# Designing a minibinder against the LktB peptidase domain

The target was the peptidase C39 domain of the leukotoxin translocation ATP-binding protein LktB from Mannheimia glucosida.

Target sequence: MEANHQRNDLGLVALTMLAQYHNISLNPEEIKHKFDLDGNGLSLTSWLLAAKSLALKAKHIKKEISRLHLVNLPALVWQDNGKHFLLVKVDTDNNRYLTYNLEQDAPQILSQDEFEACYQGQLILV

Starting binder sequence: MSYKKLLEKLVDALFDIDPSNYKEIKQYAYELIKERKKGKESEELGQELARNLFMIVIAVKDKAAKNKMSREEMKKLLKKRVEREIDKVVQ

Co-folded model of the target and the binder:
């Protein structure tokens, strides 16, 4: 039961990981208490507010796949269905994408076709 | 395996990180917690440590590229960051 609840809050896991990249520690329970207003995980607005509370400068943008090599990575790929993942590196020479799969809790290398199949065009840059 | 040897293996695995060795990284993280915290650690703590270490190695590699750090300098920085992170978990 608890494992299913934690998997449904992928945004909080992502925030924790991106904060760690920037050498910022957070207490996930404090963030959840303060910003998960209905208990169903962080909304986009609440995620951005939580990041701001940690002194992270987060920005929600739309970006086409062909431009992803130009953005600051790692970034959160925001999915309207809540199935977010991290984009960590883009290898343009080989058309491969190093991601962190938050549902499987592991890094993955995605081919161009695999990435296109799941990418919806939204990012949070941190 | 001793803490010192486990730490050395973890740092080596992180240094050459790719998805194929992530299972090994998780295993070393779990064993390090077990060695430091008297062996009653949940798999969840090992997984949390592995997530943090993944982001740490990405950050160290990005810093190394920006600062043109030698391989030896990067490995020393990574080891320092890994030890600090383990200390946070077991304290």
């Amino acid at each position: 039961m608890e494992a299913n609840h934690q998997r449904n809050d992928l945004g909080l896991v992502a925030l924790t990981m991106l904060a760690q990249y920037h050498n910022i520690s957070l207490n996930p329970e404090e963030i959840k208490h303060k910003f998960d207003l209905d208990g169903n995980g962080l909304s986009l607005t609440s995620w951005l507010l939580a990041a701001k509370s940690l002194a992270l400068k987060a920005k929600h943008i739309k970006k086409e796949i062909s431009r992803l090599h130009l953005v600051n990575l790692p970034a959160l790929v925001w999915q309207d269905n809540g199935k977010h993942f991290l984009l960590v590196k883009v290898d343009t020479d080989n058309n491969r994408y190093l991601t962190y799969n938050l549902e499987q809790d592991a890094p993955q290398i995605l081919s161009q076709d695999e990435f296109e199949a799941c990418y919806q065009g939204q990012l949070i840059l941190v | 395996m001793s803490y010192k040897k486990l730490l050395e293996k973890l740092v080596d695995a992180l240094f050459d990180i790719d998805p194929s060795n992530y299972k090994e990284i998780k295993q070393y993280a779990y064993e390090l917690i077990k060695e430091r915290k008297k062996g009653k650690e949940s798999e969840e703590l090992g997984q949390e440590l592995a997530r943090n270490l993944f982001m740490i190695v990405i950050a160290v590699k990005d810093k190394a590229a920006k600062n043109k750090m030698s391989r030896e300098e990067m490995k020393k920085l990574l080891k320092k960051r890994v030890e600090r992170e383990i200390d946070k978990v077991v304290q």

All structures and outcomes below were computed, not measured in an experiment.

## 1. Met55→Val/Ile56→Tyr

In binder helix 3, Met55 lay against target Met17, Gln20, Tyr21, Pro74 and Leu86, while Ile56 touched target Gln20. The variant was expected to bind more weakly than the starting design, which remained the current lead.

Val55 no longer reached target Pro74 or Leu86, and Tyr56 made no stable contact. Valine was probably too short for this largely hydrophobic patch, although either mutation could have been responsible.

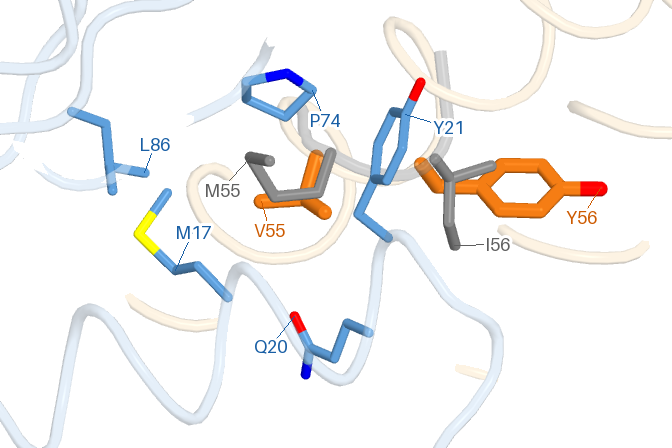
Met55→Val/Ile56→Tyr, with old side chains gray, new ones orange, and target Met17, Gln20, Tyr21, Pro74 and Leu86 blue. Throughout, dashed lines are the polar contacts of just the one model drawn; only those that persist from model to model count as bonds in the text.

## 2. Asp12→Glu/Ile17→Leu/Val82→Leu

Binder Asp12 (helix 1), Ile17 (a loop) and Val82 (helix 4) had no lasting contact with the target. Modeling suggested that the binder roughly retained its affinity, and the lead was kept.

The replacements also stayed off the target. Despite some contact changes elsewhere, these conservative mutations seemed to matter little.

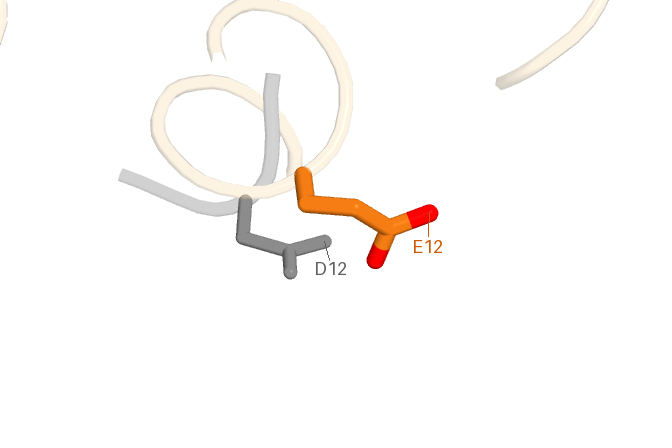
Asp12→Glu, with no target residue near enough to draw.

## 3. Phe54→Val/Arg81→Leu/Glu85→Val

Phe54, in binder helix 3, rested on target Val88, Tyr100 and Pro107. In helix 4, Arg81 grazed target Gln20 and Asn23, and Glu85 grazed the same glutamine. Together, the mutations were predicted to disfavor binding strongly and were dropped.

Val54 only brushed target Tyr100, while Leu81 and Val85 made no stable contact. Losing the large aromatic ring was the likeliest cause, though it was not tested alone.

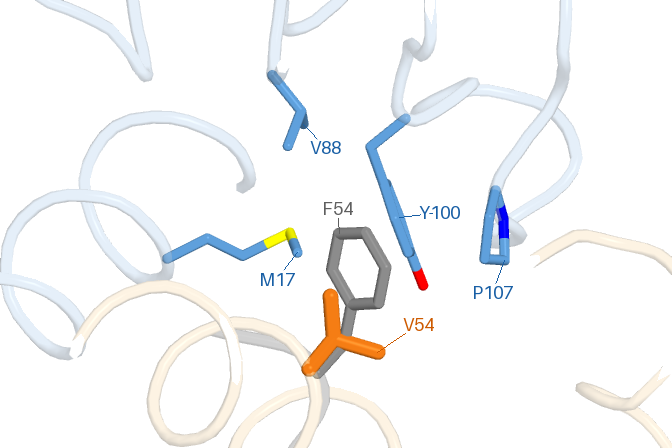
Phe54→Val beside target Met17, Val88, Tyr100 and Pro107.

## 4. Tyr22→Phe/Glu43→Val/Asn52→His

Tyr22, in binder helix 2, hydrogen-bonded to target Tyr100 and touched target Ala106 and Pro107. In helix 3, Asn52 touched target Gln20, while Glu43 lay outside the interface. The new sequence bound more tightly in the prediction and became the current lead.

Phe22 lacked the hydrogen bond but nestled against target Tyr100, Ala106 and Pro107. His52 still touched target Gln20, and Val43 stayed clear. Better ring packing at binder position 22 or 52 may have helped, but the effects could not be separated.

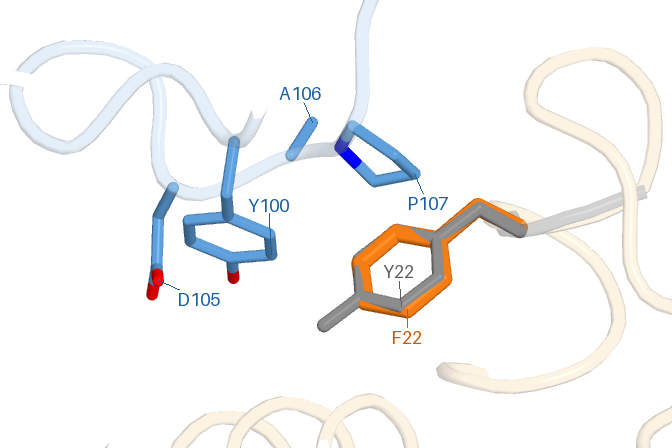
Tyr22→Phe beside target Tyr100, Asp105, Ala106 and Pro107.

## 5. Lys5→Glu/Lys38→Ser/Gly39→Lys

Binder Lys5 (helix 1) and loop residues Lys38 and Gly39 did not engage the target. With these mutations, the binder was predicted to be an essentially unchanged partner, so the lead stood.

No contacts changed, and the altered charges were probably too remote to matter.

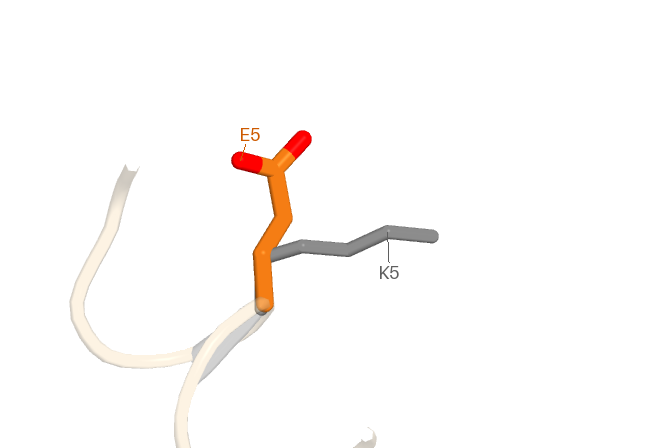
Lys5→Glu, with no target residue within drawing range.

## 6. Ile56→Tyr/Lys88→Leu

Binder Ile56 touched target Gln20, and Lys88, in helix 4, hydrogen-bonded to target Ser25. The variant was expected to bind more weakly than the current lead and was set aside.

Tyr56 again found no stable partner, and Leu88, whose side chain cannot hydrogen-bond, only skimmed target Ser25. Variant 1 had also carried Tyr56, which cast suspicion on that bulky ring without isolating it.

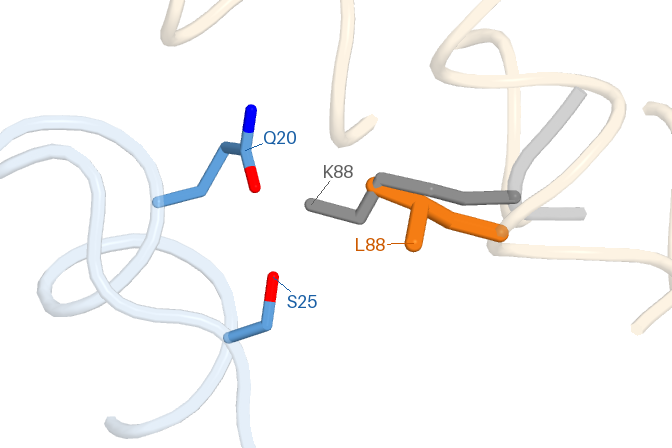
Lys88→Leu beside target Gln20 and Ser25.

## 7. Tyr3→Phe/Gln27→Asn/Val90→Leu

These binder residues, in helices 1, 2 and 4 respectively, made no persistent target contact. Modeling suggested that affinity stayed about the same, and the mutations were not carried forward.

The new residues likewise lay outside the interface. Binder His52 gained a hydrogen bond to target Gln20, with no evident benefit.

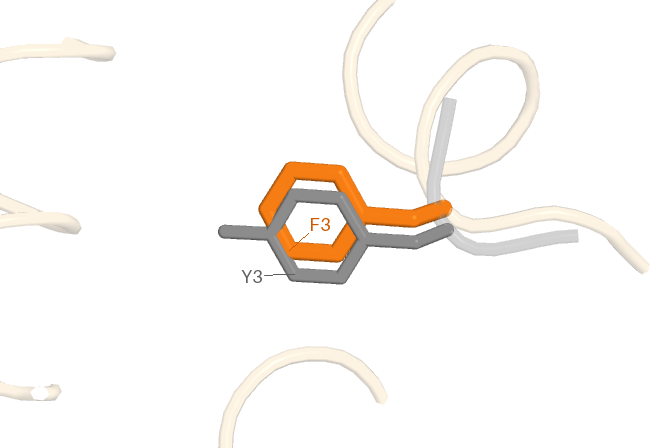
Tyr3→Phe, with no target residue close enough to show.

## 8. Arg51→Trp/Ile56→Leu/Arg81→Tyr

Arg51, in binder helix 3, formed a salt bridge with target Asp105 and lay along target Val13, Met17 and Tyr100. Binder Ile56 touched target Gln20, and Arg81 grazed target Gln20 and Asn23. Applied to the current lead, the mutations strongly disfavored predicted binding and were discarded.

The binder shifted on the target. Trp51 hydrogen-bonded to the backbone of target Met17 and touched target Met17, Leu86 and Tyr100, while Leu56 and Tyr81 held no contact. Tryptophan probably could not replace arginine's pairing of a slender stem with a charged tip, though the other mutations may have contributed.

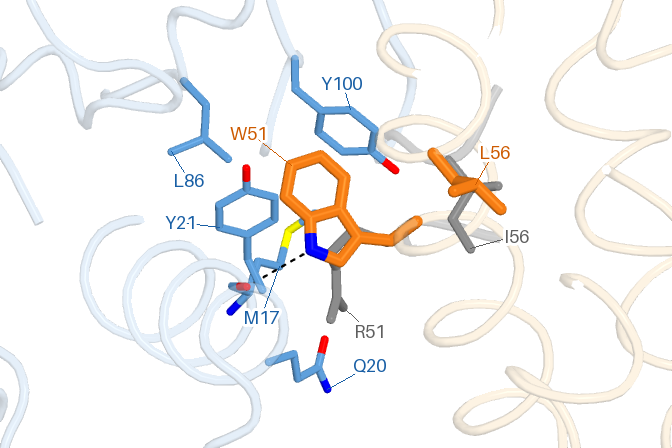
Arg51→Trp/Ile56→Leu, with the old binder laid onto the new pose, near target Met17, Gln20, Tyr21, Leu86 and Tyr100.

## 9. Phe22→Gln/Ile58→Gln/Ala59→Leu

Binder Phe22 covered target Tyr100, Ala106 and Pro107. In helix 3, Ile58 touched target Tyr21 and Val88, and Ala59 touched the same tyrosine. This sequence bound far more loosely in the model and was not kept.

Gln22 retained only target Pro107 and Gln58 only target Val88, while Leu59 still met target Tyr21. Polar amides were probably poor substitutes on these nonpolar surfaces.

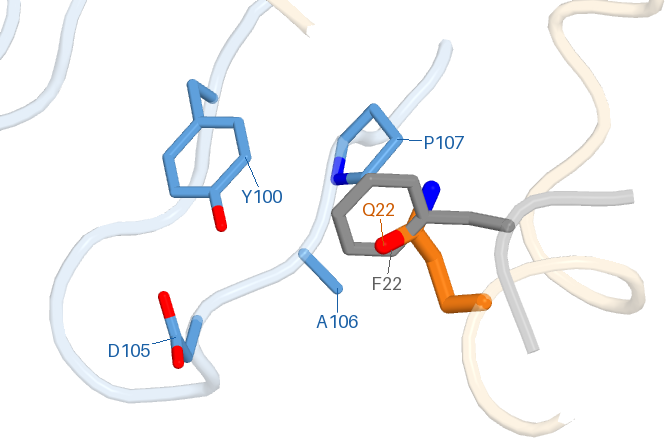
Phe22→Gln beside target Tyr100, Asp105, Ala106 and Pro107.

## 10. Lys26→Leu/Phe54→Met/Met55→Val

Lys26, in binder helix 2, hydrogen-bonded to the backbone of target Asp105. Binder Phe54 and Met55 covered the hydrophobic surface that included target Met17, Leu86, Val88 and Tyr100. The mutated binder was predicted to be a much looser partner, and the lead was retained.

No reliable pose emerged, so new contacts could not be read. Removing a hydrogen-bond donor while reshaping two central side chains plausibly undermined the interface.

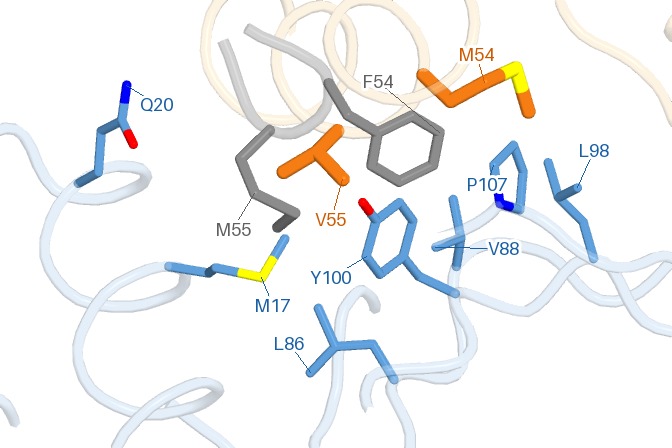
Phe54→Met/Met55→Val near target Met17, Gln20, Leu86, Val88, Leu98, Tyr100 and Pro107.

## 11. Gln47→Ile/Leu53→Ala

In binder helix 3, Gln47 only brushed target Asp105, and Leu53 had no stable target contact. The variant was expected to bind more tightly than the current lead, and replaced it.

Ile47 settled against target Asp105, while Ala53 stayed off the interface. Binder Phe22 and Lys26 now also leaned on that aspartate, and Lys26 added a hydrogen bond to the backbone of target Gln104. A snugger fit around this target loop probably explained the gain, whether through isoleucine directly or through the room alanine freed.

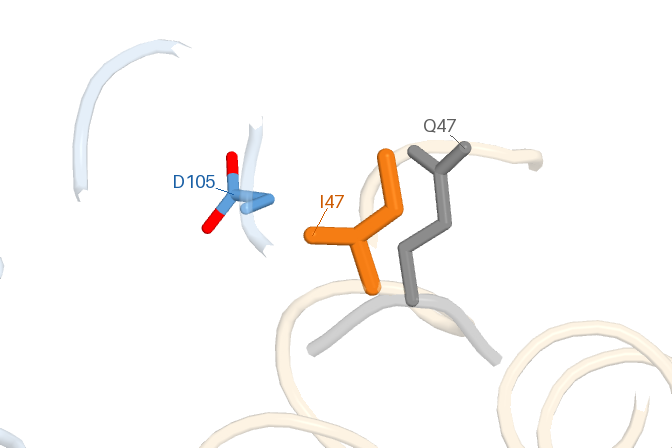
Gln47→Ile beside target Asp105.

## 12. Phe22→Tyr/Lys26→Tyr/Ile56→Thr

Binder Phe22 touched target Tyr100 and Asp105 through Pro107, Lys26 hydrogen-bonded to the backbones of target Gln104 and Asp105, and Ile56 touched target Gln20. Modeling suggested a large loss of affinity, so the lead stood.

Tyr22 lost target Tyr100 and Asp105, and Tyr26 held target Asp105 but not Gln104. Thr56 hydrogen-bonded to target Gln20, while binder Arg81 lost the hydrogen bonds it made there in the lead. Disruption at either site could have been responsible.

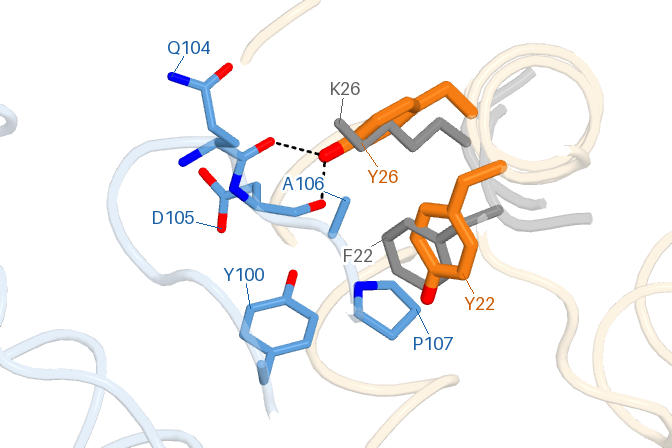
Phe22→Tyr/Lys26→Tyr beside target Tyr100 and Gln104 through Pro107.

## 13. Lys26→Tyr/Arg81→Gln

Binder Lys26 held the backbone of target Gln104 and Asp105, while Arg81 hydrogen-bonded to target Gln20 and Asn23. The mutations were computed to disfavor binding strongly and were dropped.

Neither new residue kept a stable contact, and binder His52 lost its hydrogen bond to target Gln20. Long, positively charged donors apparently suited at least one of these positions.

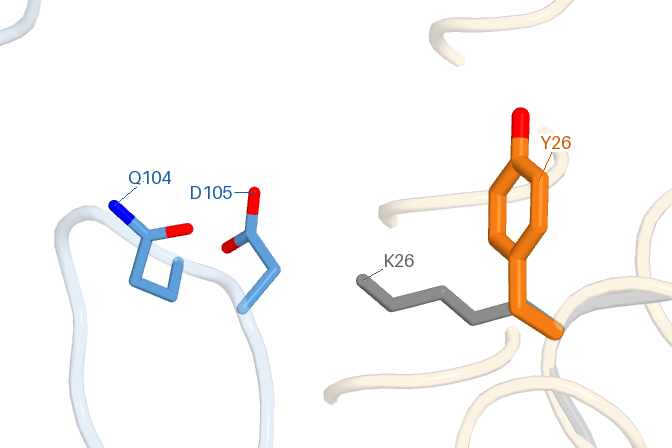
Lys26→Tyr beside target Gln104 and Asp105.

## 14. Phe22→Leu/Met55→Asn/Glu85→Gln

Binder Phe22 lay on target Tyr100 and the nearby loop, Met55 reached target Pro74 and Leu86, and Glu85 hydrogen-bonded to target Gln20. The sequence bound far more loosely in the prediction and was discarded.

The binder could not be placed with confidence. A short, polar asparagine facing a hydrophobic patch was a plausible cause, as was losing the ring at position 22.

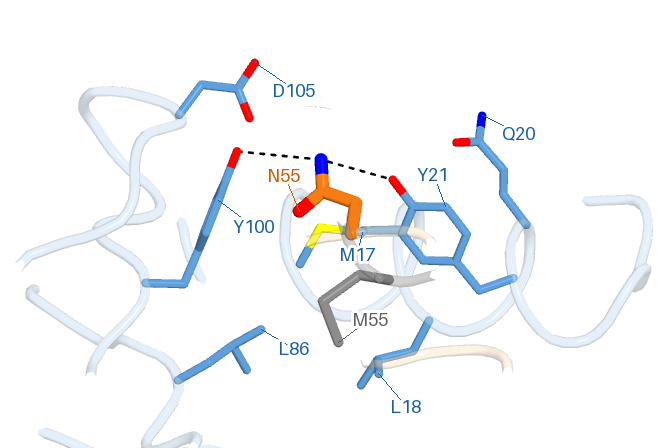
Met55→Asn near target Met17, Leu18, Gln20, Tyr21, Leu86, Tyr100 and Asp105.

## 15. Phe22→Arg/Ile58→Leu

Binder Phe22 spanned target Tyr100 and Asp105 through Pro107, and Ile58 touched target Tyr21 and Val88. The variant was predicted to be a much looser partner and was not adopted.

Arg22 kept only target Ala106. Because Leu58 preserved isoleucine's contacts, the missing aromatic ring was the likelier explanation.

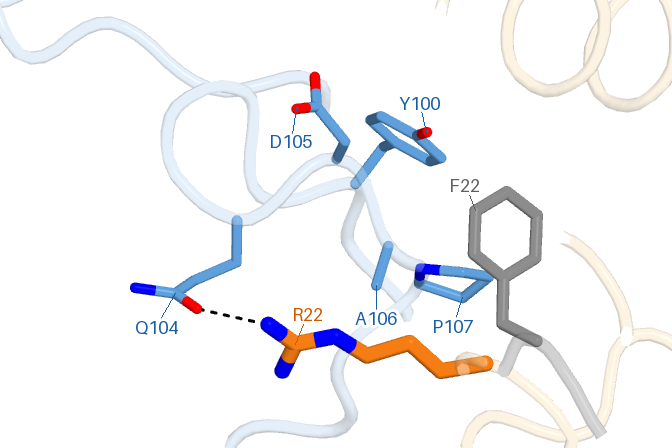
Phe22→Arg beside target Tyr100 and Gln104 through Pro107.

## 16. Phe22→Tyr/Lys26→Arg

Binder Phe22 and Lys26 together held target Tyr100 and the loop from Gln104 to Pro107. The variant was expected to bind about as tightly as the current lead, which was kept.

Tyr22 hydrogen-bonded to target Tyr100 and lay against it, Ala106 and Pro107, while binder Arg26 only grazed target Gln104 and Asp105. The lysine's hydrogen bonds thus seemed dispensable here, perhaps offset by tyrosine's bond or the retained positive charge. This also suggested that Tyr22 alone did not explain variant 12.

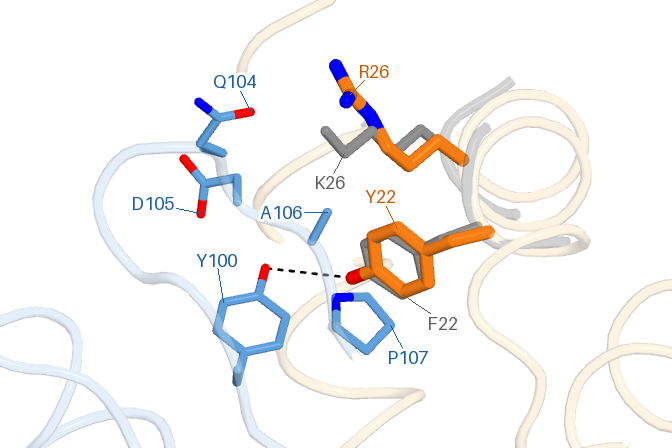
Phe22→Tyr/Lys26→Arg beside target Tyr100 and Gln104 through Pro107.

## 17. Phe22→Ile/His52→Thr/Arg84→Asn

Binder Phe22 covered target Tyr100 and the nearby loop, His52 hydrogen-bonded to target Gln20, and Arg84 (helix 4) skimmed target Asn23. Modeling suggested that the binder lost much of its affinity, and the lead was unchanged.

Ile22 lay on target Pro107, Gln108 and Ile109 instead. Thr52 touched target Gln20 without a hydrogen bond, and Asn84 made no stable contact. Losing the ring against target Tyr100 and thinning the polar network probably both mattered.

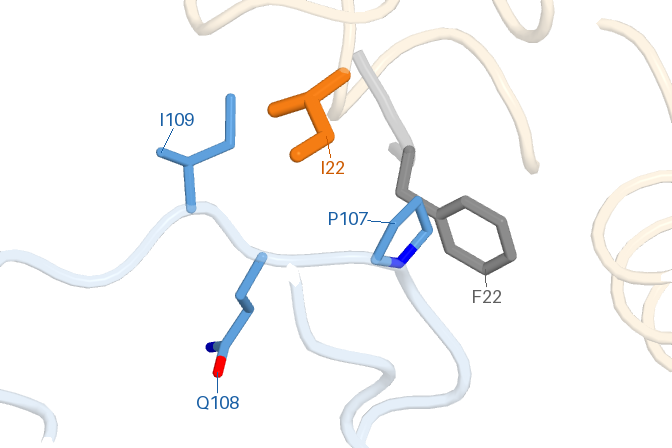
Phe22→Ile, with the old binder laid onto the new pose, beside target Pro107, Gln108 and Ile109.

## The final design and what the predictions favored

The best design was variant 11, which carried Tyr22→Phe/Glu43→Val/Gln47→Ile/Asn52→His/Leu53→Ala. It was predicted to bind more tightly than the start, with a confidently modeled interface.

Final binder sequence: MSYKKLLEKLVDALFDIDPSNFKEIKQYAYELIKERKKGKESVELGIELARHAFMIVIAVKDKAAKNKMSREEMKKLLKKRVEREIDKVVQ

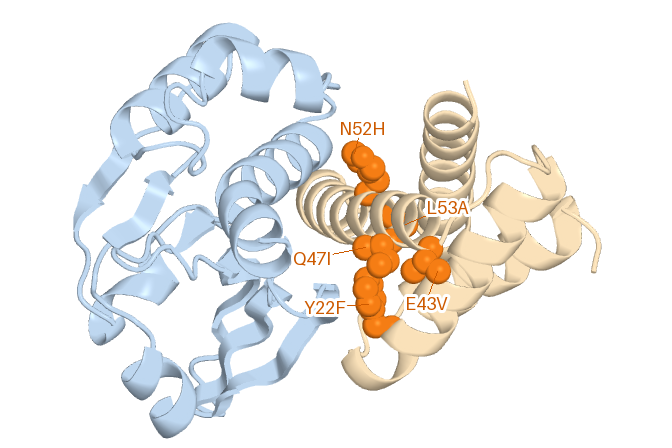
The final complex, with the target pale blue, the binder pale orange and side chains that differ from the start as orange spheres.

Since mutations always came in groups, preferences at single positions remained inferences. The predictions favored a hydrophobic center on binder helix 3: aromatic Phe54 against target Val88, Tyr100 and Pro107, long Met55 reaching target Pro74 and Leu86, and nonpolar Ile58 against target Tyr21 and Val88. Salt bridges flanked it, from binder Arg51 to target Asp105 and from binder Asp62, which was never varied, to target Lys89.

Near target Tyr100 and its neighboring loop, the predictions favored Phe or Tyr at binder position 22, Lys or Arg at 26, and Ile47 together with Ala53. Around target Gln20, Asn23 and Ser25, they favored hydrogen-bonding side chains at binder positions 52, 81, 85 and 88, with Ile56 alongside.

Variants confined to positions outside the interface changed little. The changes to avoid were a nonaromatic residue at binder position 22 or 54, a short one at 55, replacement of Ile56, and loss of the positively charged side chains at 26, 51, 81 or 88.